# Reviewing a minibinder against a Hyphomicrobiales glutamine amidotransferase domain

An arginine stands out in this site, a positive charge on a loop amid a surface rich in aromatic rings. The target is a glutamine amidotransferase domain-containing protein from Hyphomicrobiales, possibly just one domain of it, and the binder has 71 residues. All structures and binding effects here are model predictions, and experiments could show otherwise.

Target sequence: MYIQENSGPNPVIAAIDAGFYFHHQSLREEPTAHFFDHIVYIRDVPLTDLTQFDTVIIPCRTNAFQLAPLSQQFVAYMKAGGRLVVMGETFPDRWLPDVNFTGMDTNFWWWLEAGADLGVQIVDKAHPMAAHVSKEAATWHLHGTLDPLNDNQKSLIATKDGGCLMFEDVTSYAPGRLVVTTLDPFFHHGSHFMPTTTVFLEAFLTWLSSDIPQQHG

Starting binder: MSELEKLKKIIKKLKEVADDPNFSDEEIEEVLKEAKSFLKKADKFGIPKMLQIALEQEIEYVEFVREERKR

This is the structural model for those sequences.
């Protein structure tokens, strides 16, 4: 009897490692390393059949210069049924079709002002992610927004002024799906500052692990 | 301009040179030099420790990206 499915990780989640120290820390050290079944060095992506993975995560601060040549492969992965998750400052408007990004000046210092409120909201409370992620855990600073959204891009996290911080698209690449966020928990967790980002990262990865494609064999 | 405003401007420059492959090595080095000089004085300027760490991380990011571009 072959029992690989009973002993192996499920879903099969791969993360792209671009070699940054915070990628090493977030992908290969606990408490978060156990979420990733495979780690693919970014320069090996062209030689890797991504369709073996149920989810591919591009962690924060993977440079758009390195991602742009891989765009077609990621699009093909999604069209083949994969879930692509793009996190943090990756400038997805430069390498993904129909994704917008408007950068904003860094606001690491927002907490220095009395009564400051970034206005982060979990805007789709019916979405399964909302059972895992709180607005408190999602609030540390902002890098930009993903507006305007098209009709297929469903906002999950936004500012109170309506700027999208995370969307899911289950339509454009069906049967695959796309999650894009400007939130950067891999960077902050792996760089050991802003500890609420660790709470968010664990919660977010728990959601991804619980929302796996149905297996047929 | 205030030292916090100088920090904001330096971080913006670091992010710009990291994200655009059209910046020359000389342009990147100029930004890194300014950023490292500011970091050496940041404690004296009263910059909160968390923001000093943030500046360190942005410098390391730019240095990594510059080296990756050479490969």
């Amino acid at each position: 009897m072959y029992i690989q499915e009973n002993s192996g990780p499920n879903p099969v989640i791969a993360a792209i490692d671009a070699g940054f120290y915070f990628h090493h820390q977030s992908l290969r050290e606990e408490p978060t390393a156990h979420f990733f079944d495979h780690i693919v060095y970014i320069r090996d992506v062209p030689l890797t059949d991504l369709t073996q993975f149920d989810t591919v995560i591009i962690p924060c601060r993977t440079n758009a210069f390195q991602l742009a040549p891989l765009s077609q492969q990621f699009v093909a992965y999604m069209k083949a049924g994969g879930r692509l998750v793009v996190m943090g400052e990756t400038f997805p408007d430069r390498w993904l079709p129909d994704v917008n990004f408007t950068g904003m000046d860094t606001n690491f210092w927002w907490w220095l002002e009395a009564g400051a409120d970034l206005g982060v909201q979990i805007v789709d409370k019916a979405h399964p992610m909302a059972a895992h992620v709180s607005k408190e855990a999602a609030t540390w600073h902002l890098h930009g927004t993903l507006d305007p959204l098209n009709d297929n891009q469903k906002s999950l996290i936004a500012t109170k002024d309506g700027g999208c911080l995370m969307f899911e698209d289950v339509t454009s690449y069906a049967p695959g799906r796309l999650v894009v966020t400007t939130l950067d928990p891999f960077f902050h967790h792996g760089s050991h500052f802003m500890p609420t980002t660790t709470v968010f990262l664990e919660a977010f990865l728990t959601w991804l692990s619980s929302d796996i494609p149905q297996q047929h064999g | 301009m205030s030292e916090l405003e100088k920090l904001k401007k330096i971080i913006k420059k670091l992010k710009e040179v990291a994200d655009d492959p059209n910046f020359s090595d000389e342009e990147i080095e100029e930004v890194l030099k300014e950023a490292k000089s500011f970091l050496k004085k940041a404690d004296k300027f009263g910059i909160p420790k968390m923001l000093q760490i943030a500046l360190e991380q942005e410098i390391e990011y730019v240095e990594f990206v510059r080296e990756e571009r050479k490969r």

That arginine is the target's Arg61. The binder approaches it with helices 1 and 3, placing Lys15, Glu58 and Tyr61 nearby. Mutations always refer to the binder, and each mutant is built on and compared with the best design so far.

## 1. K15M + V65F

This mutant is predicted to lose much of its affinity for the target. Binder Lys15, on helix 1, forms a salt bridge with target Glu89, which methionine cannot do. On helix 3, phenylalanine adds bulk where Val65 packs on target Phe20. No reliable pose emerges, so neither mutation can be singled out.

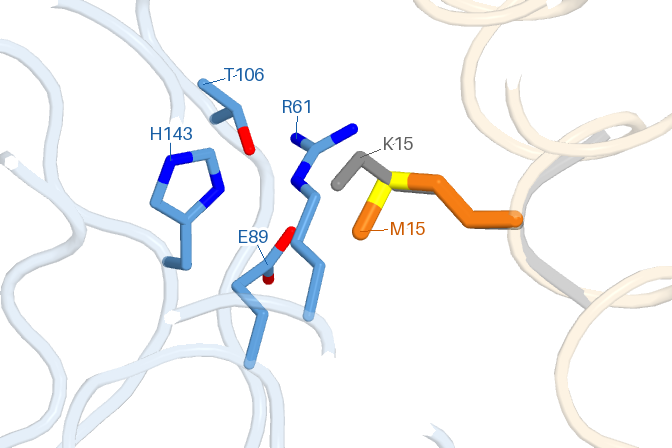
K15M beside target Arg61, Glu89, Thr106 and His143, with the old side chain gray, the new one orange and the target's residues blue. Here and below, any dashes link polar atoms that lie close in one sampled model; the description keeps to bonds found in a majority of the models.

## 2. D19L + E58Q

The short version for D19L + E58Q: likely worse binding. On helix 1, Leu19 keeps the aspartate's contact with target Phe91 but packs on Arg94 instead of making a backbone hydrogen bond. On helix 3, Gln58 reduces a salt bridge with target Arg61 to a hydrogen bond. Binder Lys12 also loses its bridge to target Asp105, so weaker charge pairing may explain the decline.

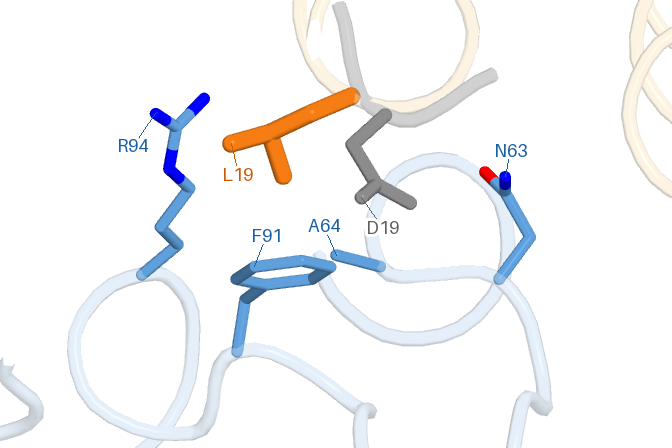
D19L with target Asn63, Phe91 and Arg94.

## 3. K8T + M50L + E58D

In this mutant, predicted recognition of the target is far poorer. All three mutations shorten a contacting side chain: binder Lys8 lies on target Trp109, Met50 on Trp111 and Met194, and Glu58 pairs with Arg61. Lost reach is a plausible cause, but the model finds no dependable pose to confirm it.

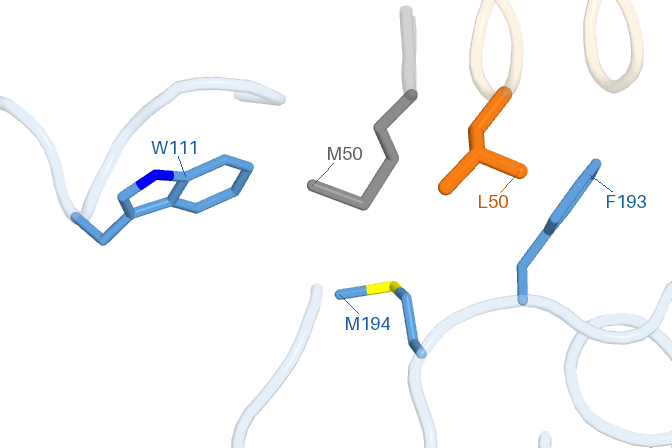
M50L near target Trp111, Phe193 and Met194.

## 4. D19F + E60L

This mutant should, by prediction, bind more tightly than the starting design. Binder Phe19 keeps the contact with target Phe91 and the backbone hydrogen bond to Arg94, and adds packing on Glu89. On helix 3, Leu60 rests on target Tyr21, as the glutamate did. Both mutations put a nonpolar group in place of an acid against an aromatic ring, which probably makes burial easier. Both are carried forward.

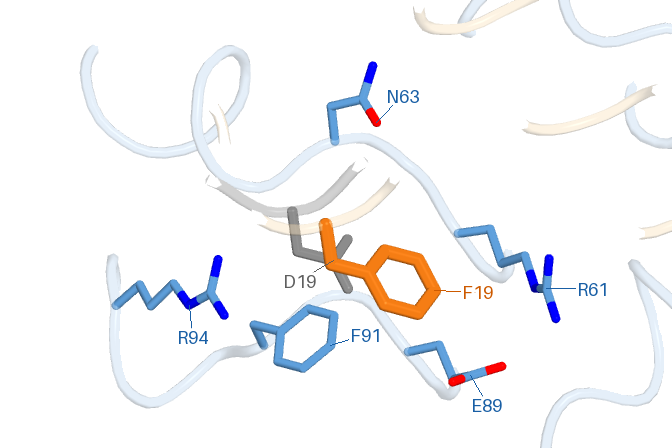
D19F among target Arg61, Glu89, Phe91 and Arg94.

## 5. K15R + M50I

The computed call on K15R + M50I is favorable. Binder Arg15 preserves the lysine's salt bridge to target Glu89 and its packing on Thr106, while remaining near the like charge of Arg61. On helix 3, Ile50 trades methionine's contact with target Met194 for Trp111 and Phe193. That aromatic packing may supply the gain, though the mutations are not tested apart. Both are kept.

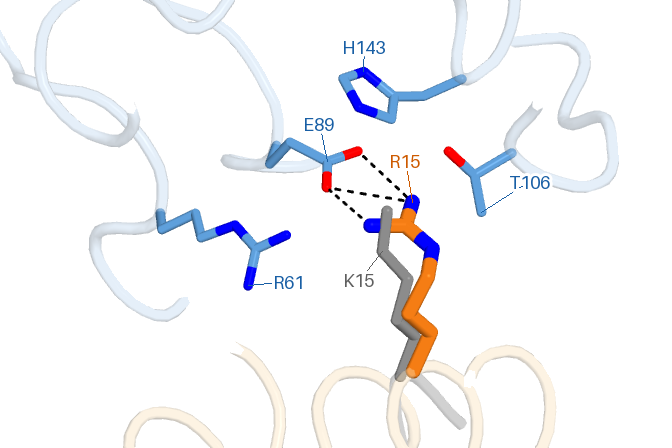
K15R with target Arg61, Glu89, Thr106 and His143.

## 6. I11W + R71Y

This mutant is expected to lose affinity. On helix 1, Trp11 adds target Thr106 to the isoleucine's contacts with Phe108 and Trp109. However, binder Arg15 loses Thr106 and Phe19 loses Glu89, suggesting that the large ring displaces its neighbors. At the binder's tail, Tyr71 removes a like charge near target Arg43 but only grazes that residue, where the arginine packed against it.

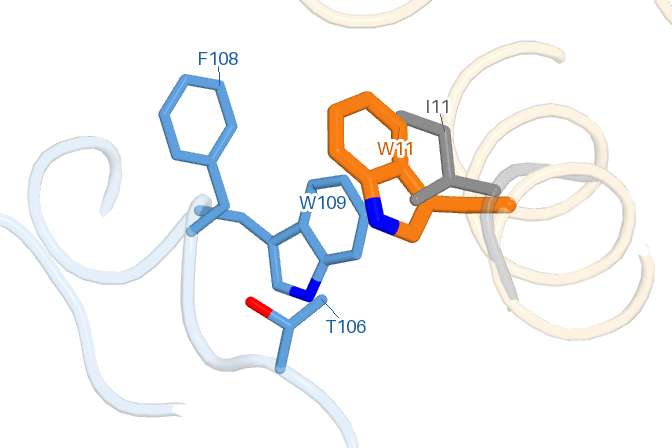
I11W against target Thr106, Phe108 and Trp109.

## 7. K8H + E68D

The short version here: likely much worse binding. Binder His8 gives up the lysine's packing on target Trp109, and Asp68, on helix 3, gives up the salt bridge to Arg43. Neither holds a stable contact, and the binder shifts. Aspartate retains the charge but is one carbon shorter, so reach may matter as much as charge.

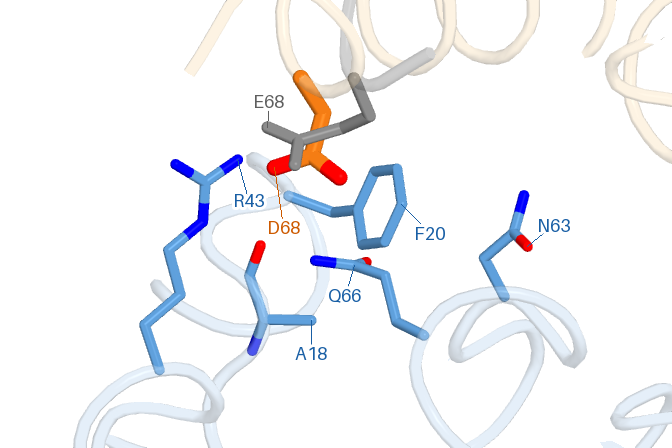
E68D near target Phe20, Arg43, Asn63 and Gln66.

## 8. R15I + E68D + R69S

Modelled recognition of the target is far poorer in this mutant, which adopts a different pose. Binder Ile15 loses the bridge to target Glu89 and merely brushes Phe187. Asp68 leaves target Arg43 for Phe91 and a salt bridge with Arg94, while Ser69 loses the arginine's faint contact with target Phe65. The original salt bridges may help set the binder's orientation.

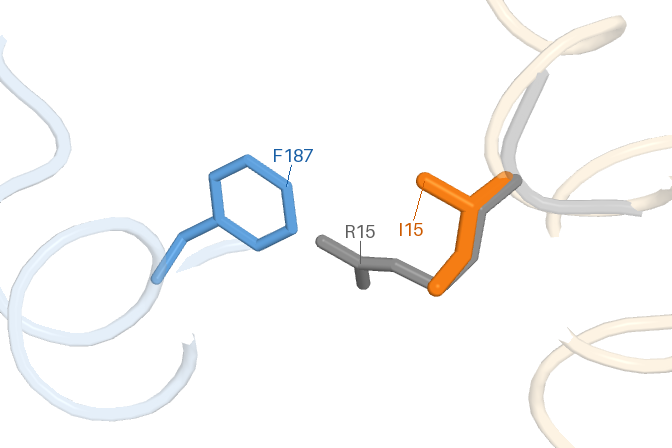
R15I with target Phe187, the old binder laid onto the new pose.

## 9. K8R + R15N + A54Q

This mutant should bind far less tightly than the best design so far, the model suggests. Binder Arg8 keeps a positive charge at the position facing target Trp109, but Asn15 has none to offer Glu89. On helix 3, glutamine may crowd the spot where Ala54 meets target Phe108. Without a trustworthy pose, these explanations remain tentative.

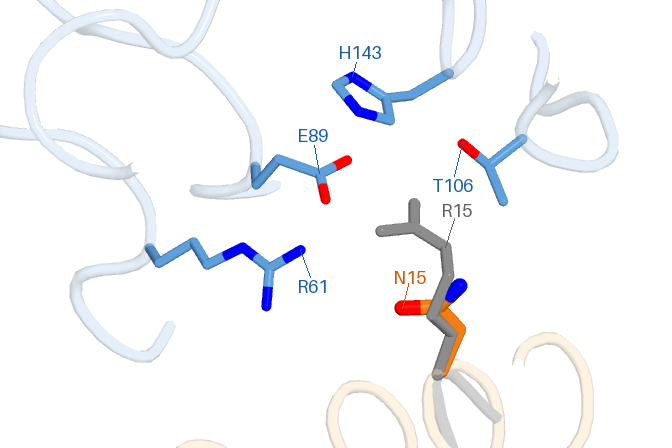
R15N near target Arg61, Glu89, Thr106 and His143, with the mutant laid onto the earlier design's pose.

## 10. I50Y + Q57P + F64H

The predicted effect of these helix 3 mutations on binding is favorable. Binder Tyr50 stays on target Trp111 but leaves Phe193. Pro57 gives up glutamine's hydrogen bonds to target Tyr21 and Ser191, and packs on Phe187 and Ser191. His64 keeps target Phe20 while exchanging Tyr21 for Gly19. Elsewhere, binder Arg15 gains a hydrogen bond to target His143, and Leu7 reaches Trp109.

Proline usually strains a helix, and the contacts do not clearly explain the gain, although a subtle reseating of the binder is possible. All three mutations are carried forward.

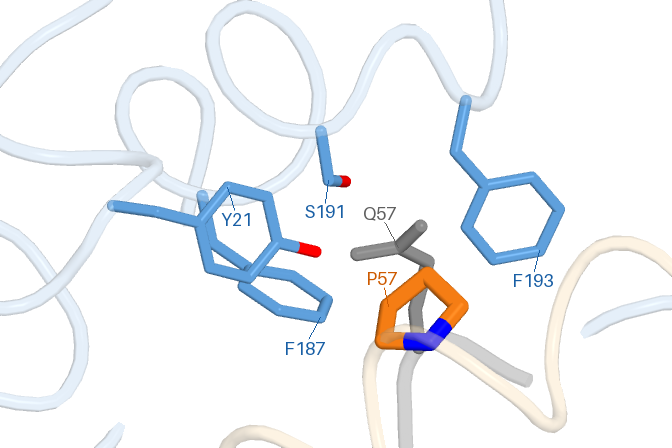
Q57P among target Tyr21, Phe187, Ser191 and Phe193.

## 11. L4I + F19S + L60W

This mutant is predicted to lose a great deal of affinity. Binder Ser19 retains target Phe91 and the backbone hydrogen bond to Arg94, but lacks the ring's packing on Arg61 and Glu89. Trp60 fails to hold leucine's contact with target Tyr21, and Ile4 loses a marginal touch on Trp109 and Leu112. Reduced packing at positions 19 and 60 seems the likeliest cause.

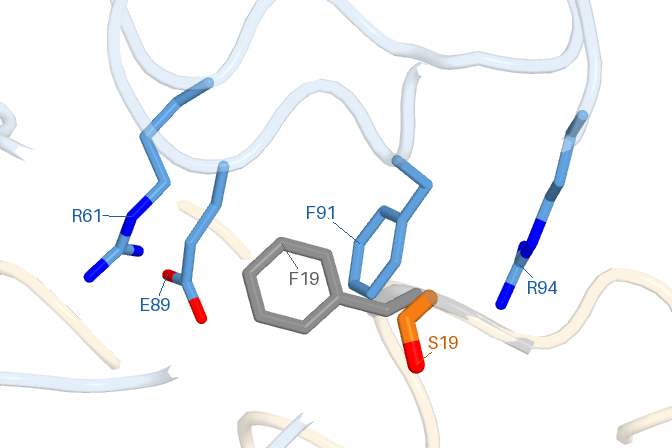
F19S with target Arg61, Glu89, Phe91 and Arg94.

## 12. L51K + R69K

The short version for this pair: likely no change in binding. On helix 3, Lys51 packs on target Trp109 and Lys69 on target Phe65, as their predecessors do. Lysine's hydrocarbon stem can presumably cover a ring while its charge stays in water. Binder Tyr50 loses target Trp111, and Val65 gains Asn63. Neither mutation is kept.

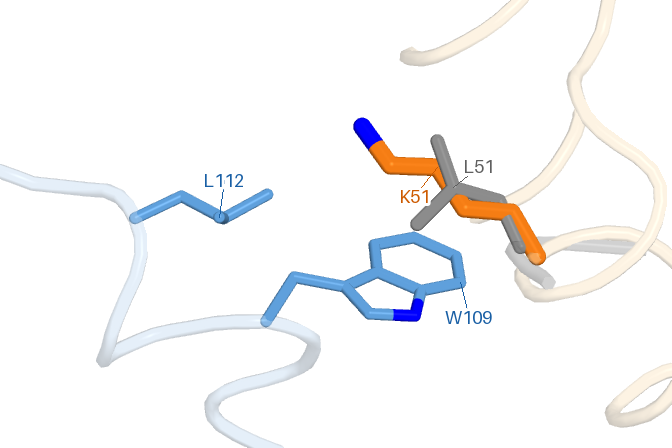
L51K beside target Trp109 and Leu112.

## 13. I53L + P57F

In this mutant, computed recognition of the target is far poorer. Binder Leu53 loses isoleucine's packing on target Phe193. Phe57 reaches target Tyr21 and Phe193 and keeps Ser191, but leaves Phe187. Binder Leu7 and Leu51 both come off target Trp109, so the bulky ring may gain local contacts at the expense of the wider fit.

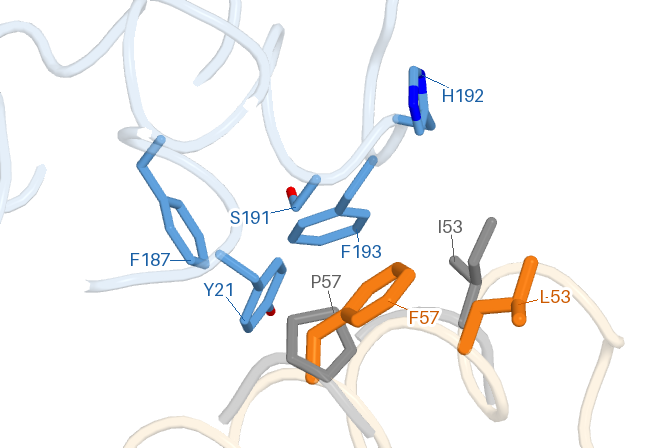
P57F and I53L with target Tyr21, Phe187, Ser191 and Phe193.

## 14. R15W + A54E + E58K

This mutant is expected to bind far less tightly than the best design so far. Binder Trp15 removes the charge that pairs with target Glu89, Glu54 brings an acid to the position facing Phe108 and Phe193, and Lys58 puts a positive charge opposite Arg61. Each could be costly, but no convincing pose is available to separate them.

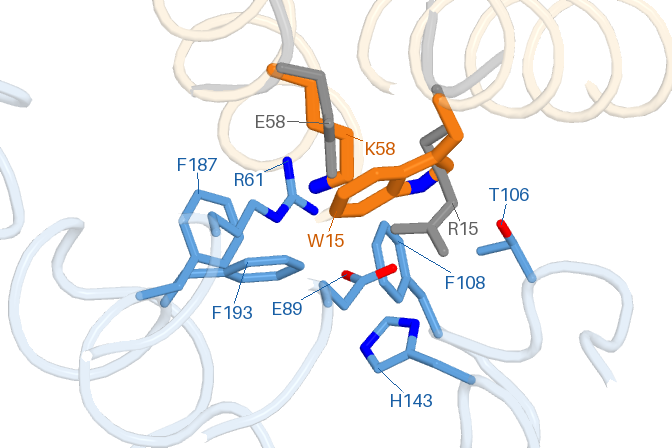
R15W and E58K near target Arg61, Glu89, Phe108 and Phe193, with the mutant laid onto the earlier design's pose.

## 15. R15E + E58F

The model's call on R15E + E58F is unfavorable. Binder Glu15 takes over the salt bridge to target Arg61, but sits near the like charge of Glu89 and loses the hydrogen bonds to Thr106 and His143. Phe58 packs on target Phe108, Phe187 and Phe193. These new contacts apparently cannot replace an arrangement in which both target charges have a partner.

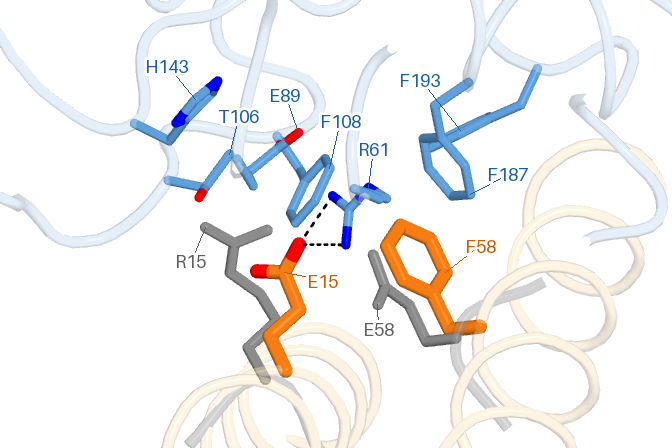
R15E and E58F with target Arg61, Glu89, Phe108, Phe187 and Phe193.

## 16. I11F + E68N

This mutant is predicted to lose much of its affinity. Binder Phe11, like tryptophan earlier, adds target Thr106 to its contacts, while Leu7 loses Trp109 and Ile53 loses Phe193. Asn68 forfeits the salt bridge to target Arg43 and a hydrogen bond to Gln66, only skimming Ala18 and Phe20. Crowding and the missing charge may both contribute.

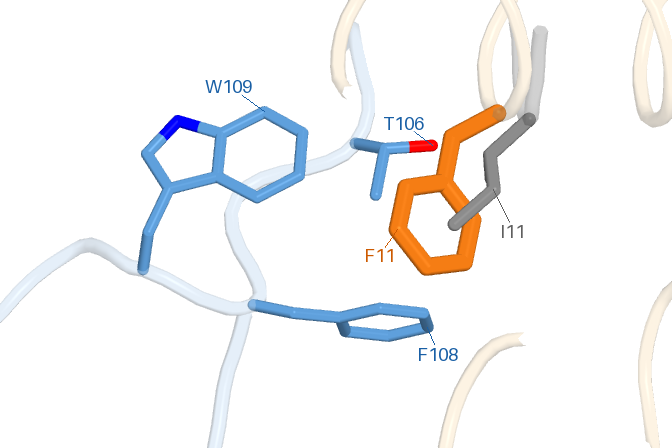
I11F against target Thr106, Phe108 and Trp109.

## The resulting design

The best design overall is mutant 10, which differs from the start by K15R + D19F + M50Y + Q57P + E60L + F64H. It is predicted to bind far better than the starting design, and its interface is modelled with confidence.

Final binder: MSELEKLKKIIKKLREVAFDPNFSDEEIEEVLKEAKSFLKKADKFGIPKYLQIALEPEILYVEHVREERKR

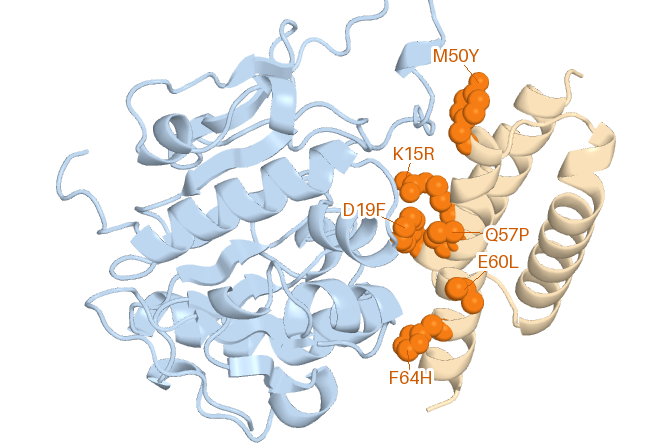
The whole final complex, with the target pale blue, the binder pale orange and the side chains that differ from the start shown as orange spheres.

## What this target wants

Because every mutant combines mutations, preferences at single positions are inferences. The predictions favor long, charged binder side chains opposite the target's charges: arginine at 15 for Glu89, glutamate at 58 for Arg61, and glutamate at 68 for Arg43. Every mutant that removes, reverses or shortens one of these charges fares worse.

Around those pairs, the predictions favor well-fitted packing on the target's rings. On helix 1, that means Lys8 on target Trp109, Ile11 on Phe108 and Trp109, and Phe19 on Phe91. On helix 3, it means Tyr50 on target Trp111, Ile53 and a small Ala54 on Phe193, a compact Pro57 on Phe187, and Leu60 on Tyr21. Binder Tyr61, never varied, joins His64 and Val65 in covering target Phe20. Binder positions 51 and 69 appear to tolerate lysine.

The predictions argue against large aromatics at binder positions 11, 57, 60 and 65, longer polar side chains at 54, and serine at 19. A new local contact seems to help only when the salt bridges and the wider packing survive it.